Designing a minibinder against glutaredoxin

A cysteine, lying in a loop just ahead of a helical proline and tyrosine, marks the site on the target, the redox protein glutaredoxin.

Target sequence: MLQLHELFNKIDSEFIVFSQTICPYCDLAERTLKNNNLTFEVVNLDYEGDLRSKIVKETGHRTVPMIFDLRGRNPVFVGGSDNLLDYL

Starting 67-residue minibinder: QSLLEAVREAFEEAGYTGMSEEEIEAMARRKFQRALDQGYSEEEARELVVRNMAFLARLLREYFQPQ

Predicted structure:
Amino acid sequence: MLQLHELFNKIDSEFIVFSQTICPYCDLAERTLKNNNLTFEVVNLDYEGDLRSKIVKETGHRTVPMIFDLRGRNPVFVGGSDNLLDYL
Amino acid sequence: QSLLEAVREAFEEAGYTGMSEEEIEAMARRKFQRALDQGYSEEEARELVVRNMAFLARLLREYFQPQ
Repeated sequence: MLQLHELFNKIDSEFIVFSQTICPYCDLAERTLKNNNLTFEVVNLDYEGDLRSKIVKETGHRTVPMIFDLRGRNPVFVGGSDNLLDYL
Repeated sequence: QSLLEAVREAFEEAGYTGMSEEEIEAMARRKFQRALDQGYSEEEARELVVRNMAFLARLLREYFQPQ
């Protein structure tokens, strides 16, 4: 089972977007990052058993997209698409 | 009507001009294949992708329309 720490350590991009197969707001978030020339990885939670539950437990955020900024020493939970638009 | 025709029409209706026809088609093909991989039938996958991309086109028009 994939741990969040292990996943974040493997990611070389500036951001990570947790998504699902059909998610227009996830697509908006990805476009937002692209338009800001920021790199990102997408992890589809439909393929990742209990990972969604772990993120909800860690963040209190229940909906996709779930976005993290990995540019600093520690991951920063940004939130969803509307939070990302305000954050950038 | 084919998947690709439907998504192109959805982007035309929304009026979003920030993606080329080739980008729209590539996105639709990727989403369609992902839906098939999840176990949706071809008919279900088509309907889901068209609906998703029509909504996305309206969001992109609102937030990212080129000047």

All structures and all effects of sequence changes are inferred from computer predictions, not measured. Each variant is made from the best design so far, called the baseline.

Variant 1. What is the expected binding outcome of L59Y? Result: Likely greatly impaired relative to the baseline. Leu59, in the binder's third helix, rests against target Pro24, Tyr25 and Leu28. With tyrosine, no reliable complex emerges, perhaps because this nonpolar patch cannot fit a larger ring with a hydroxyl.

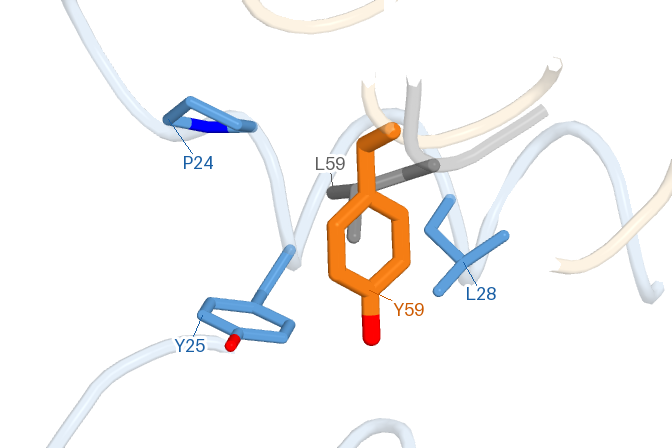
L59Y beside target Pro24, Tyr25 and Leu28, with the old side chain gray, the new one orange and target residues blue. Throughout, dashed lines are the polar contacts of just the one model drawn; some don't hold up in repeat predictions, and the text doesn't count them.

Variant 2. Should N52L go into affinity maturation? Result: No; it is predicted to undermine binding severely. Binder Asn52, also in helix 3, touches Ile22 in the target's loop. Leucine might seem a natural partner for isoleucine, yet the binder's placement becomes uncertain, suggesting that polarity or shape matters here.

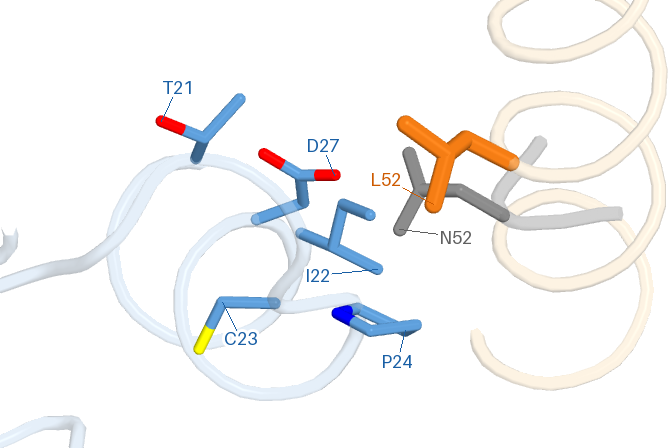
N52L beside target Ile22, Cys23, Pro24 and Asp27.

Variant 3. Should L60E leave binding intact, or alter it? Result: Alter it, much for the worse, by prediction. Leu60 of binder helix 3 lies against target Arg31. Glutamate could in principle pair with arginine, but no convincing arrangement appears. Lost nonpolar contact or repulsion from target Asp27 may be responsible.

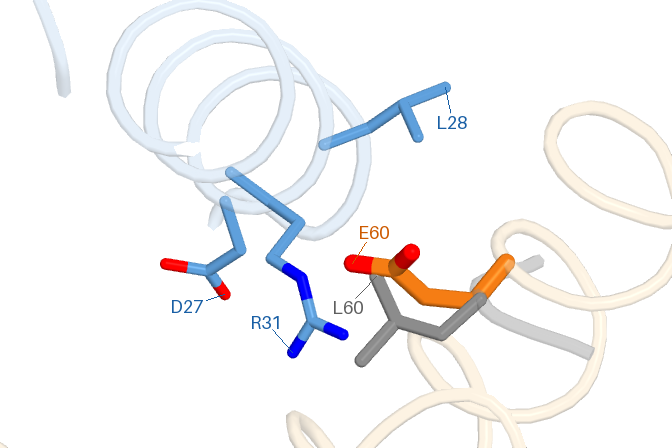
L60E beside target Asp27, Leu28 and Arg31.

Variant 4. After L56M+F64G, does the binder attach better? Result: No, it is expected to attach far less well. Binder Leu56 in helix 3 meets target Asp27, while the loop residue Phe64 covers target Leu28, Arg31 and Thr32. The variant cannot be placed reliably. Losing the ring is a plausible cause, but neither change is tested alone.

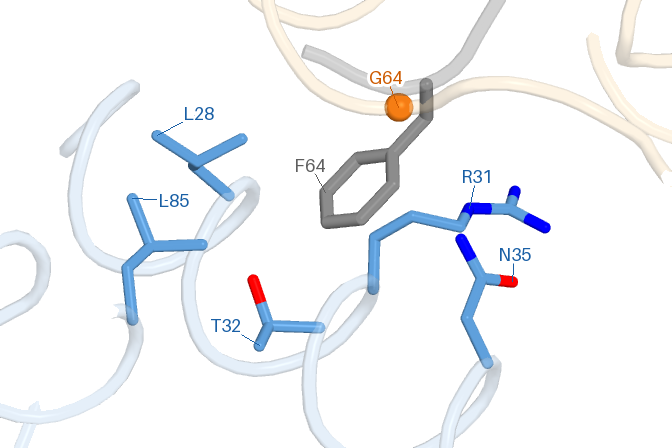
F64G, laid onto the baseline's pose, near target Leu28, Arg31 and Thr32.

Variant 5. Does E23P+L56I favor binding or disfavor it? Result: It strongly disfavors predicted binding. Glu23 in binder helix 2 only grazes target Arg31, and binder Leu56 contacts target Asp27; afterwards the docking is uncertain. Proline may disturb its helix, or isoleucine's branching near the backbone may fit poorly, and the two effects cannot be separated.

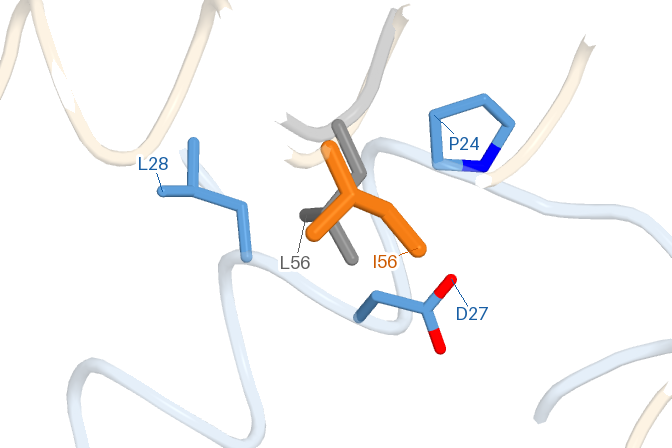
L56I, laid onto the baseline's pose, near target Pro24, Asp27 and Leu28.

Variant 6. Does K31R+R34S lose or gain affinity? Result: Neither is predicted, so the baseline stays. In binder helix 2, arginine keeps the salt bridge that Lys31 makes with target Asp27, as suits another positive side chain. Binder Arg34 has no consistent partner, and serine merely brushes target Thr21 and Tyr47.

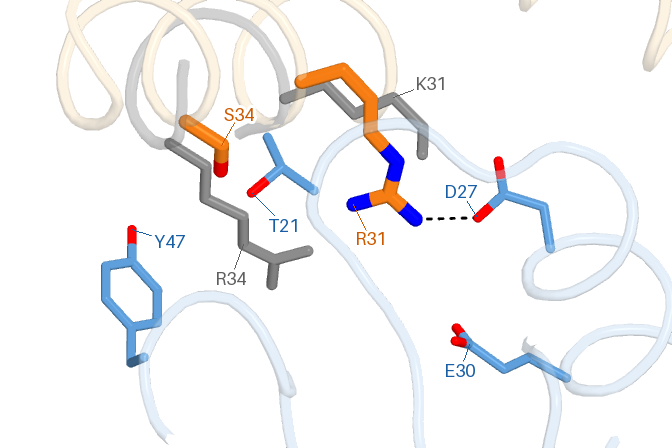
K31R+R34S beside target Thr21, Asp27, Glu30 and Tyr47.

Variant 7. How is L48I+F55M expected to bind relative to the baseline? Result: Likely comparably, and the pair is not kept. In binder helix 3, position 48 touches target Ile22 with either side chain. Binder Phe55 contacts target Pro24 and Tyr25, whereas methionine retains only Pro24. The changes could both be neutral, or could cancel.

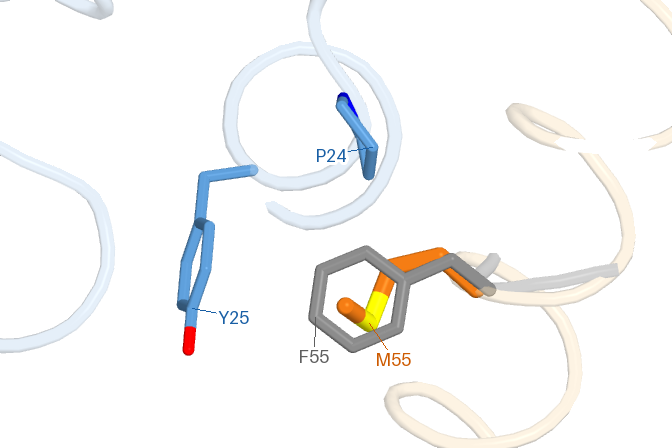
F55M beside target Pro24 and Tyr25.

Variant 8. Is N52I worth taking into affinity maturation? Result: No; modelled binding falls sharply. Binder Asn52 sits against target Ile22, but isoleucine leaves no dependable pose. With leucine faring likewise, this spot beside the target's loop appears to need a small polar group.

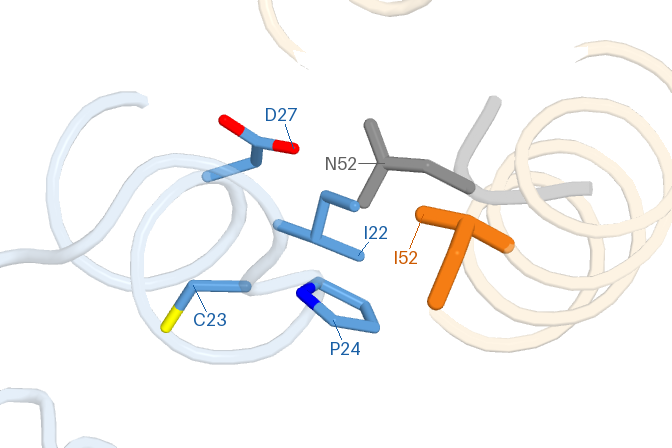
N52I beside target Ile22, Cys23, Pro24 and Asp27.

Variant 9. Does F55W preserve binding or shift it? Result: It shifts predicted binding much for the worse. Binder Phe55 fits against target Pro24 and Tyr25, whereas tryptophan yields no trustworthy complex. Its double ring is probably too bulky for the space.

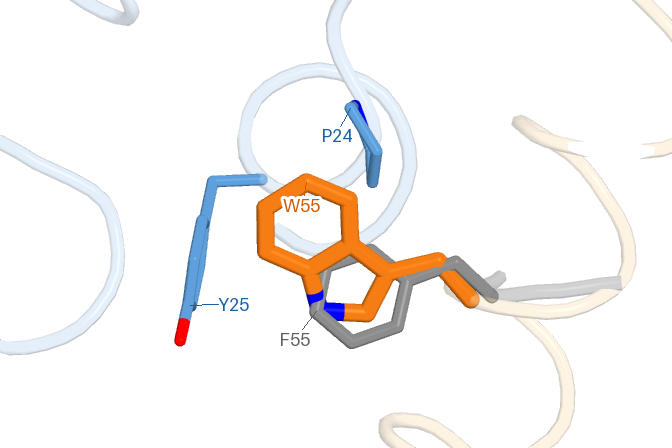
F55W beside target Pro24 and Tyr25.

Variant 10. With F55M alone, does the binder attach better than before? Result: Yes, it is predicted to, and this becomes the baseline. Methionine gives up target Tyr25 but keeps Pro24, which binder Asn52 now also reaches. A slimmer, flexible side chain may let the helix settle more snugly. The comparison suggests that L48I offsets this benefit in variant 7.

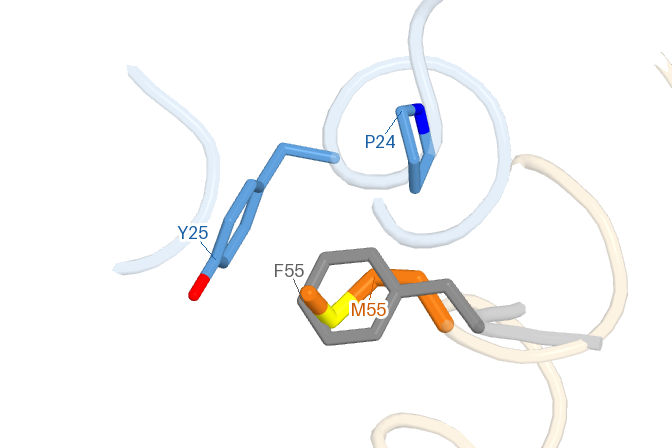
F55M beside target Pro24 and Tyr25.

Variant 11. Is N52D favorable or unfavorable for binding? Result: Neither, the prediction suggests, and the baseline stands. Here binder Asn52 touches target Ile22 and Pro24 and hydrogen-bonds to Asp27 and the Cys23 backbone. Aspartate keeps these contacts, except that the Asp27 bond gives way to neighboring negative charges. Elsewhere, binder Gln38 trades target Tyr47 for a hydrogen bond to Asp46, binder Arg34 gains target Thr21, and binder Leu48 leaves target Ile22. Gains and losses may balance.

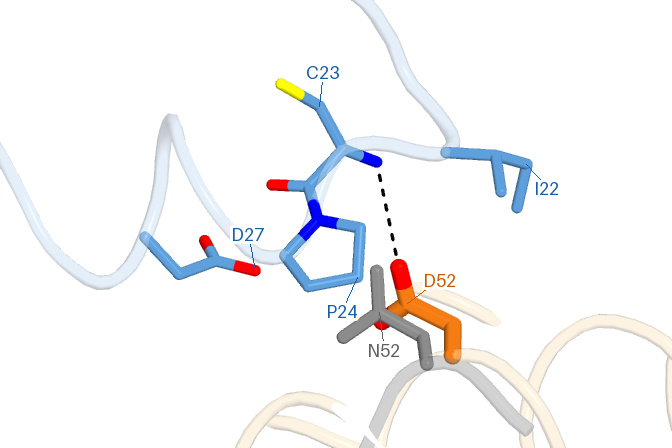
N52D beside target Ile22, Cys23, Pro24 and Asp27.

Variant 12. Does Y63R gain or lose affinity against the baseline? Result: It loses predicted affinity. Like Tyr63 in binder helix 3, arginine reaches target Leu28 and Leu85, but binder Phe64 slips off Leu28. Two leucines probably suit an aromatic ring better than a charged group.

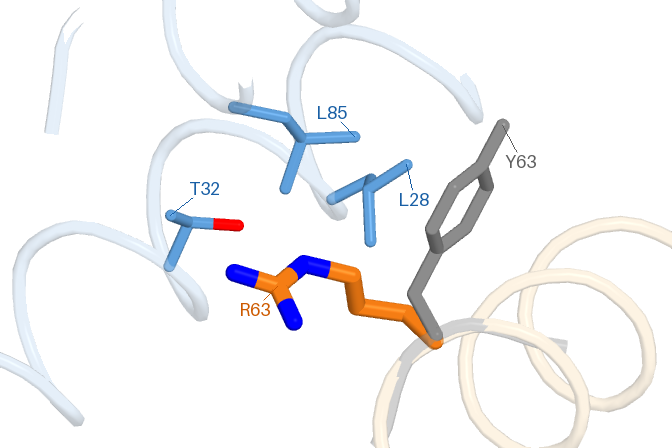
Y63R beside target Leu28, Thr32 and Leu85.

Variant 13. What binding outcome is expected from M55Q? Result: Likely far weaker than the baseline. Binder Met55 rests on target Pro24, while glutamine gives no credible docking. The two side chains are similar in length, so polarity against the proline's hydrocarbon ring is the probable problem.

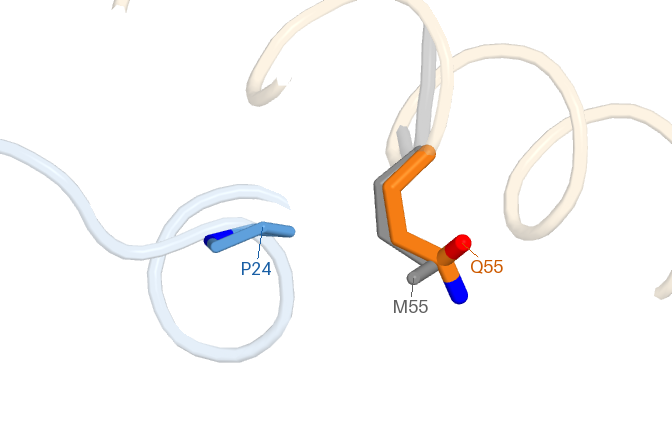
M55Q beside target Pro24.

Variant 14. Does F64L belong in affinity maturation? Result: Yes; it boosts computed binding and joins F55M in the baseline. In the binder's end loop, leucine keeps target Leu28, Arg31 and Thr32 but drops Asn35, and binder Leu48 loses target Ile22. These contacts do not explain the improvement.

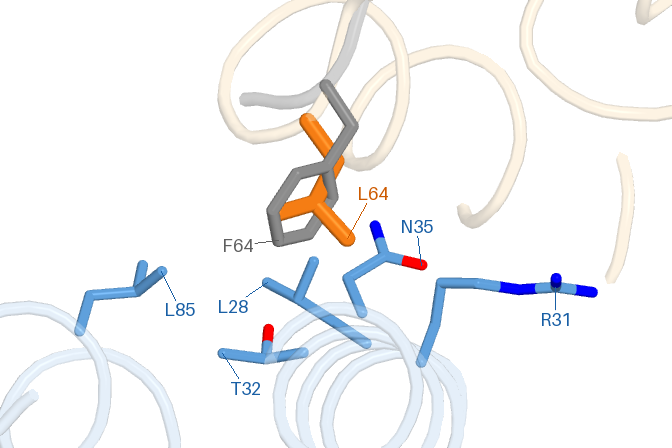
F64L beside target Leu28, Arg31, Thr32 and Asn35.

Variant 15. Should R34A+N52D leave binding as it is, or alter it? Result: Alter it, much for the better, by prediction; both changes enter the baseline. Binder Arg34 skims target Thr21, and alanine skims Thr21 and Tyr47. Binder Asn52 here touches target Ile22 and hydrogen-bonds to Asp27. Aspartate keeps Ile22 and adds Pro24 and a bond to the Cys23 backbone, though it faces Asp27 with like charge. Binder Gln38 gains contact with target Asp46. This variant alone cannot divide the credit.

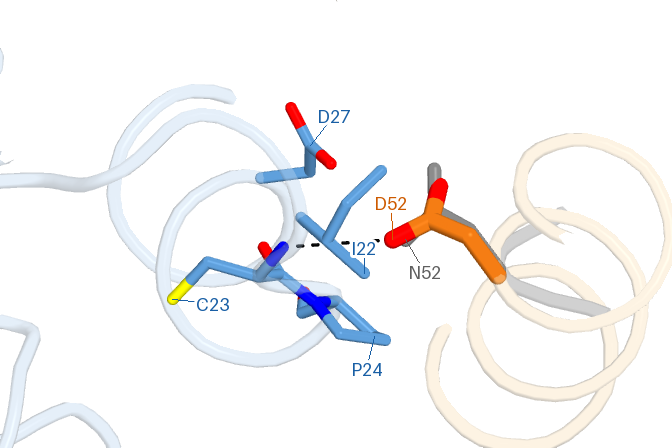
N52D beside target Ile22, Cys23, Pro24 and Asp27.

Variant 16. After L64T, does the binder hold the target better? Result: No, it is modelled to hold less well. Binder Leu64 presses against target Leu28 and Arg31, whereas threonine hardly reaches Leu28, Thr32 and Asn35, and is probably too short and polar. Contacts also shift further away: binder Lys31 and Leu48 pick up target Ile22, and Lys31 bonds to the Thr21 backbone, while binder Gln38 loses its Thr21 bond and Asp46 contact.

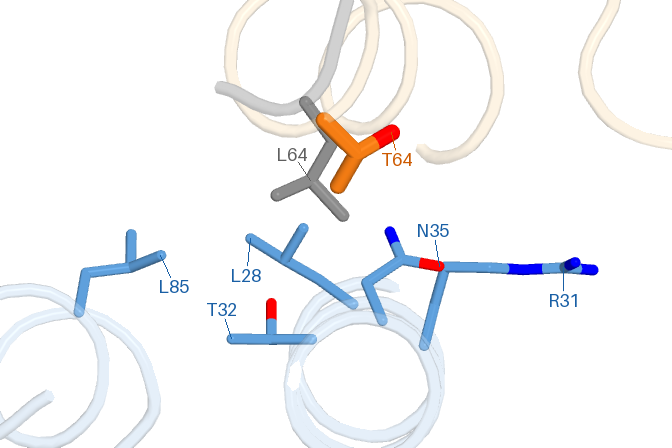
L64T beside target Leu28, Arg31, Thr32 and Asn35.

Variant 17. Does D52N favor or disfavor binding? Result: Neither, as computed, so the binder keeps Asp52. Asparagine still touches target Ile22 and Pro24, shedding both the Cys23 backbone bond and the like charge near Asp27. This points to R34A as the main source of the gain in variant 15, although alanine's faint contacts do not show why.

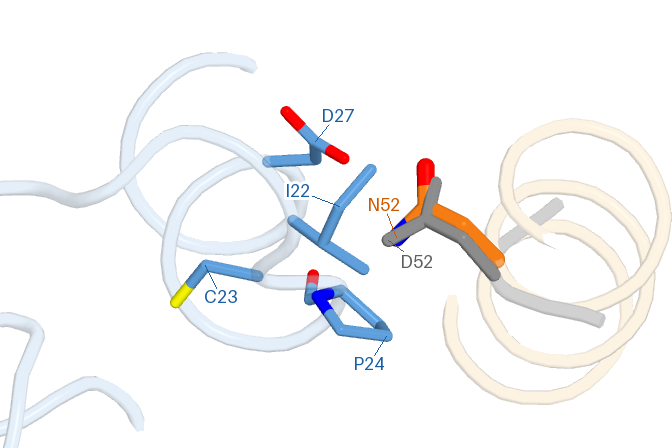
D52N beside target Ile22, Cys23, Pro24 and Asp27.

The best design overall is variant 15, carrying R34A+N52D+F55M+F64L. It is predicted to bind far better than the start, with a confidently modelled interface.

Final sequence: QSLLEAVREAFEEAGYTGMSEEEIEAMARRKFQAALDQGYSEEEARELVVRDMAMLARLLREYLQPQ

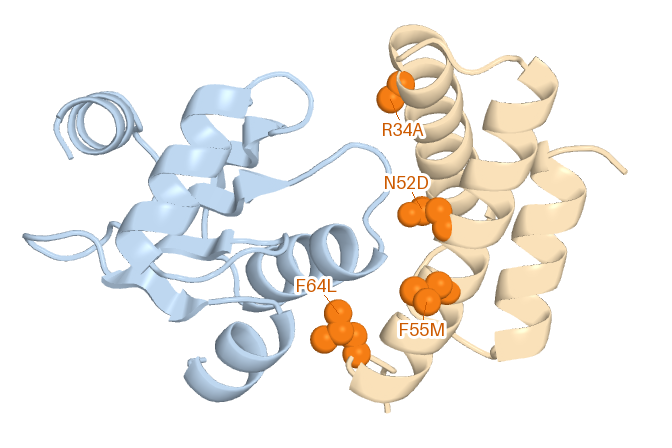
The final complex, with the target pale blue, the binder pale orange and side chains that differ from the start as orange spheres.

The predictions favor a binder that lays a nonpolar face along the target's helix. Met55 and Leu59 cover target Pro24, with Leu59 also on Tyr25, while Leu56 meets target Asp27 and Leu60 meets target Arg31. Binder Tyr63 and Leu64 share target Leu28. At positions 55 and 64, medium-sized hydrophobic side chains do best among those tried.

Around that face, they favor asparagine or aspartate at binder position 52, beside the cysteine's loop, and apparently alanine at 34, although serine there brings no gain alongside K31R. Lysine or arginine at binder position 31 pairs with target Asp27. Binder Gln38, never varied, hydrogen-bonds to target Thr21 and Tyr47.

They disfavor tryptophan or glutamine at binder position 55, tyrosine at 59, branched hydrophobic residues at 52, glutamate at 60, arginine at 63 and threonine at 64. L56M+F64G and E23P+L56I are also best avoided, though the evidence applies only to the pairs.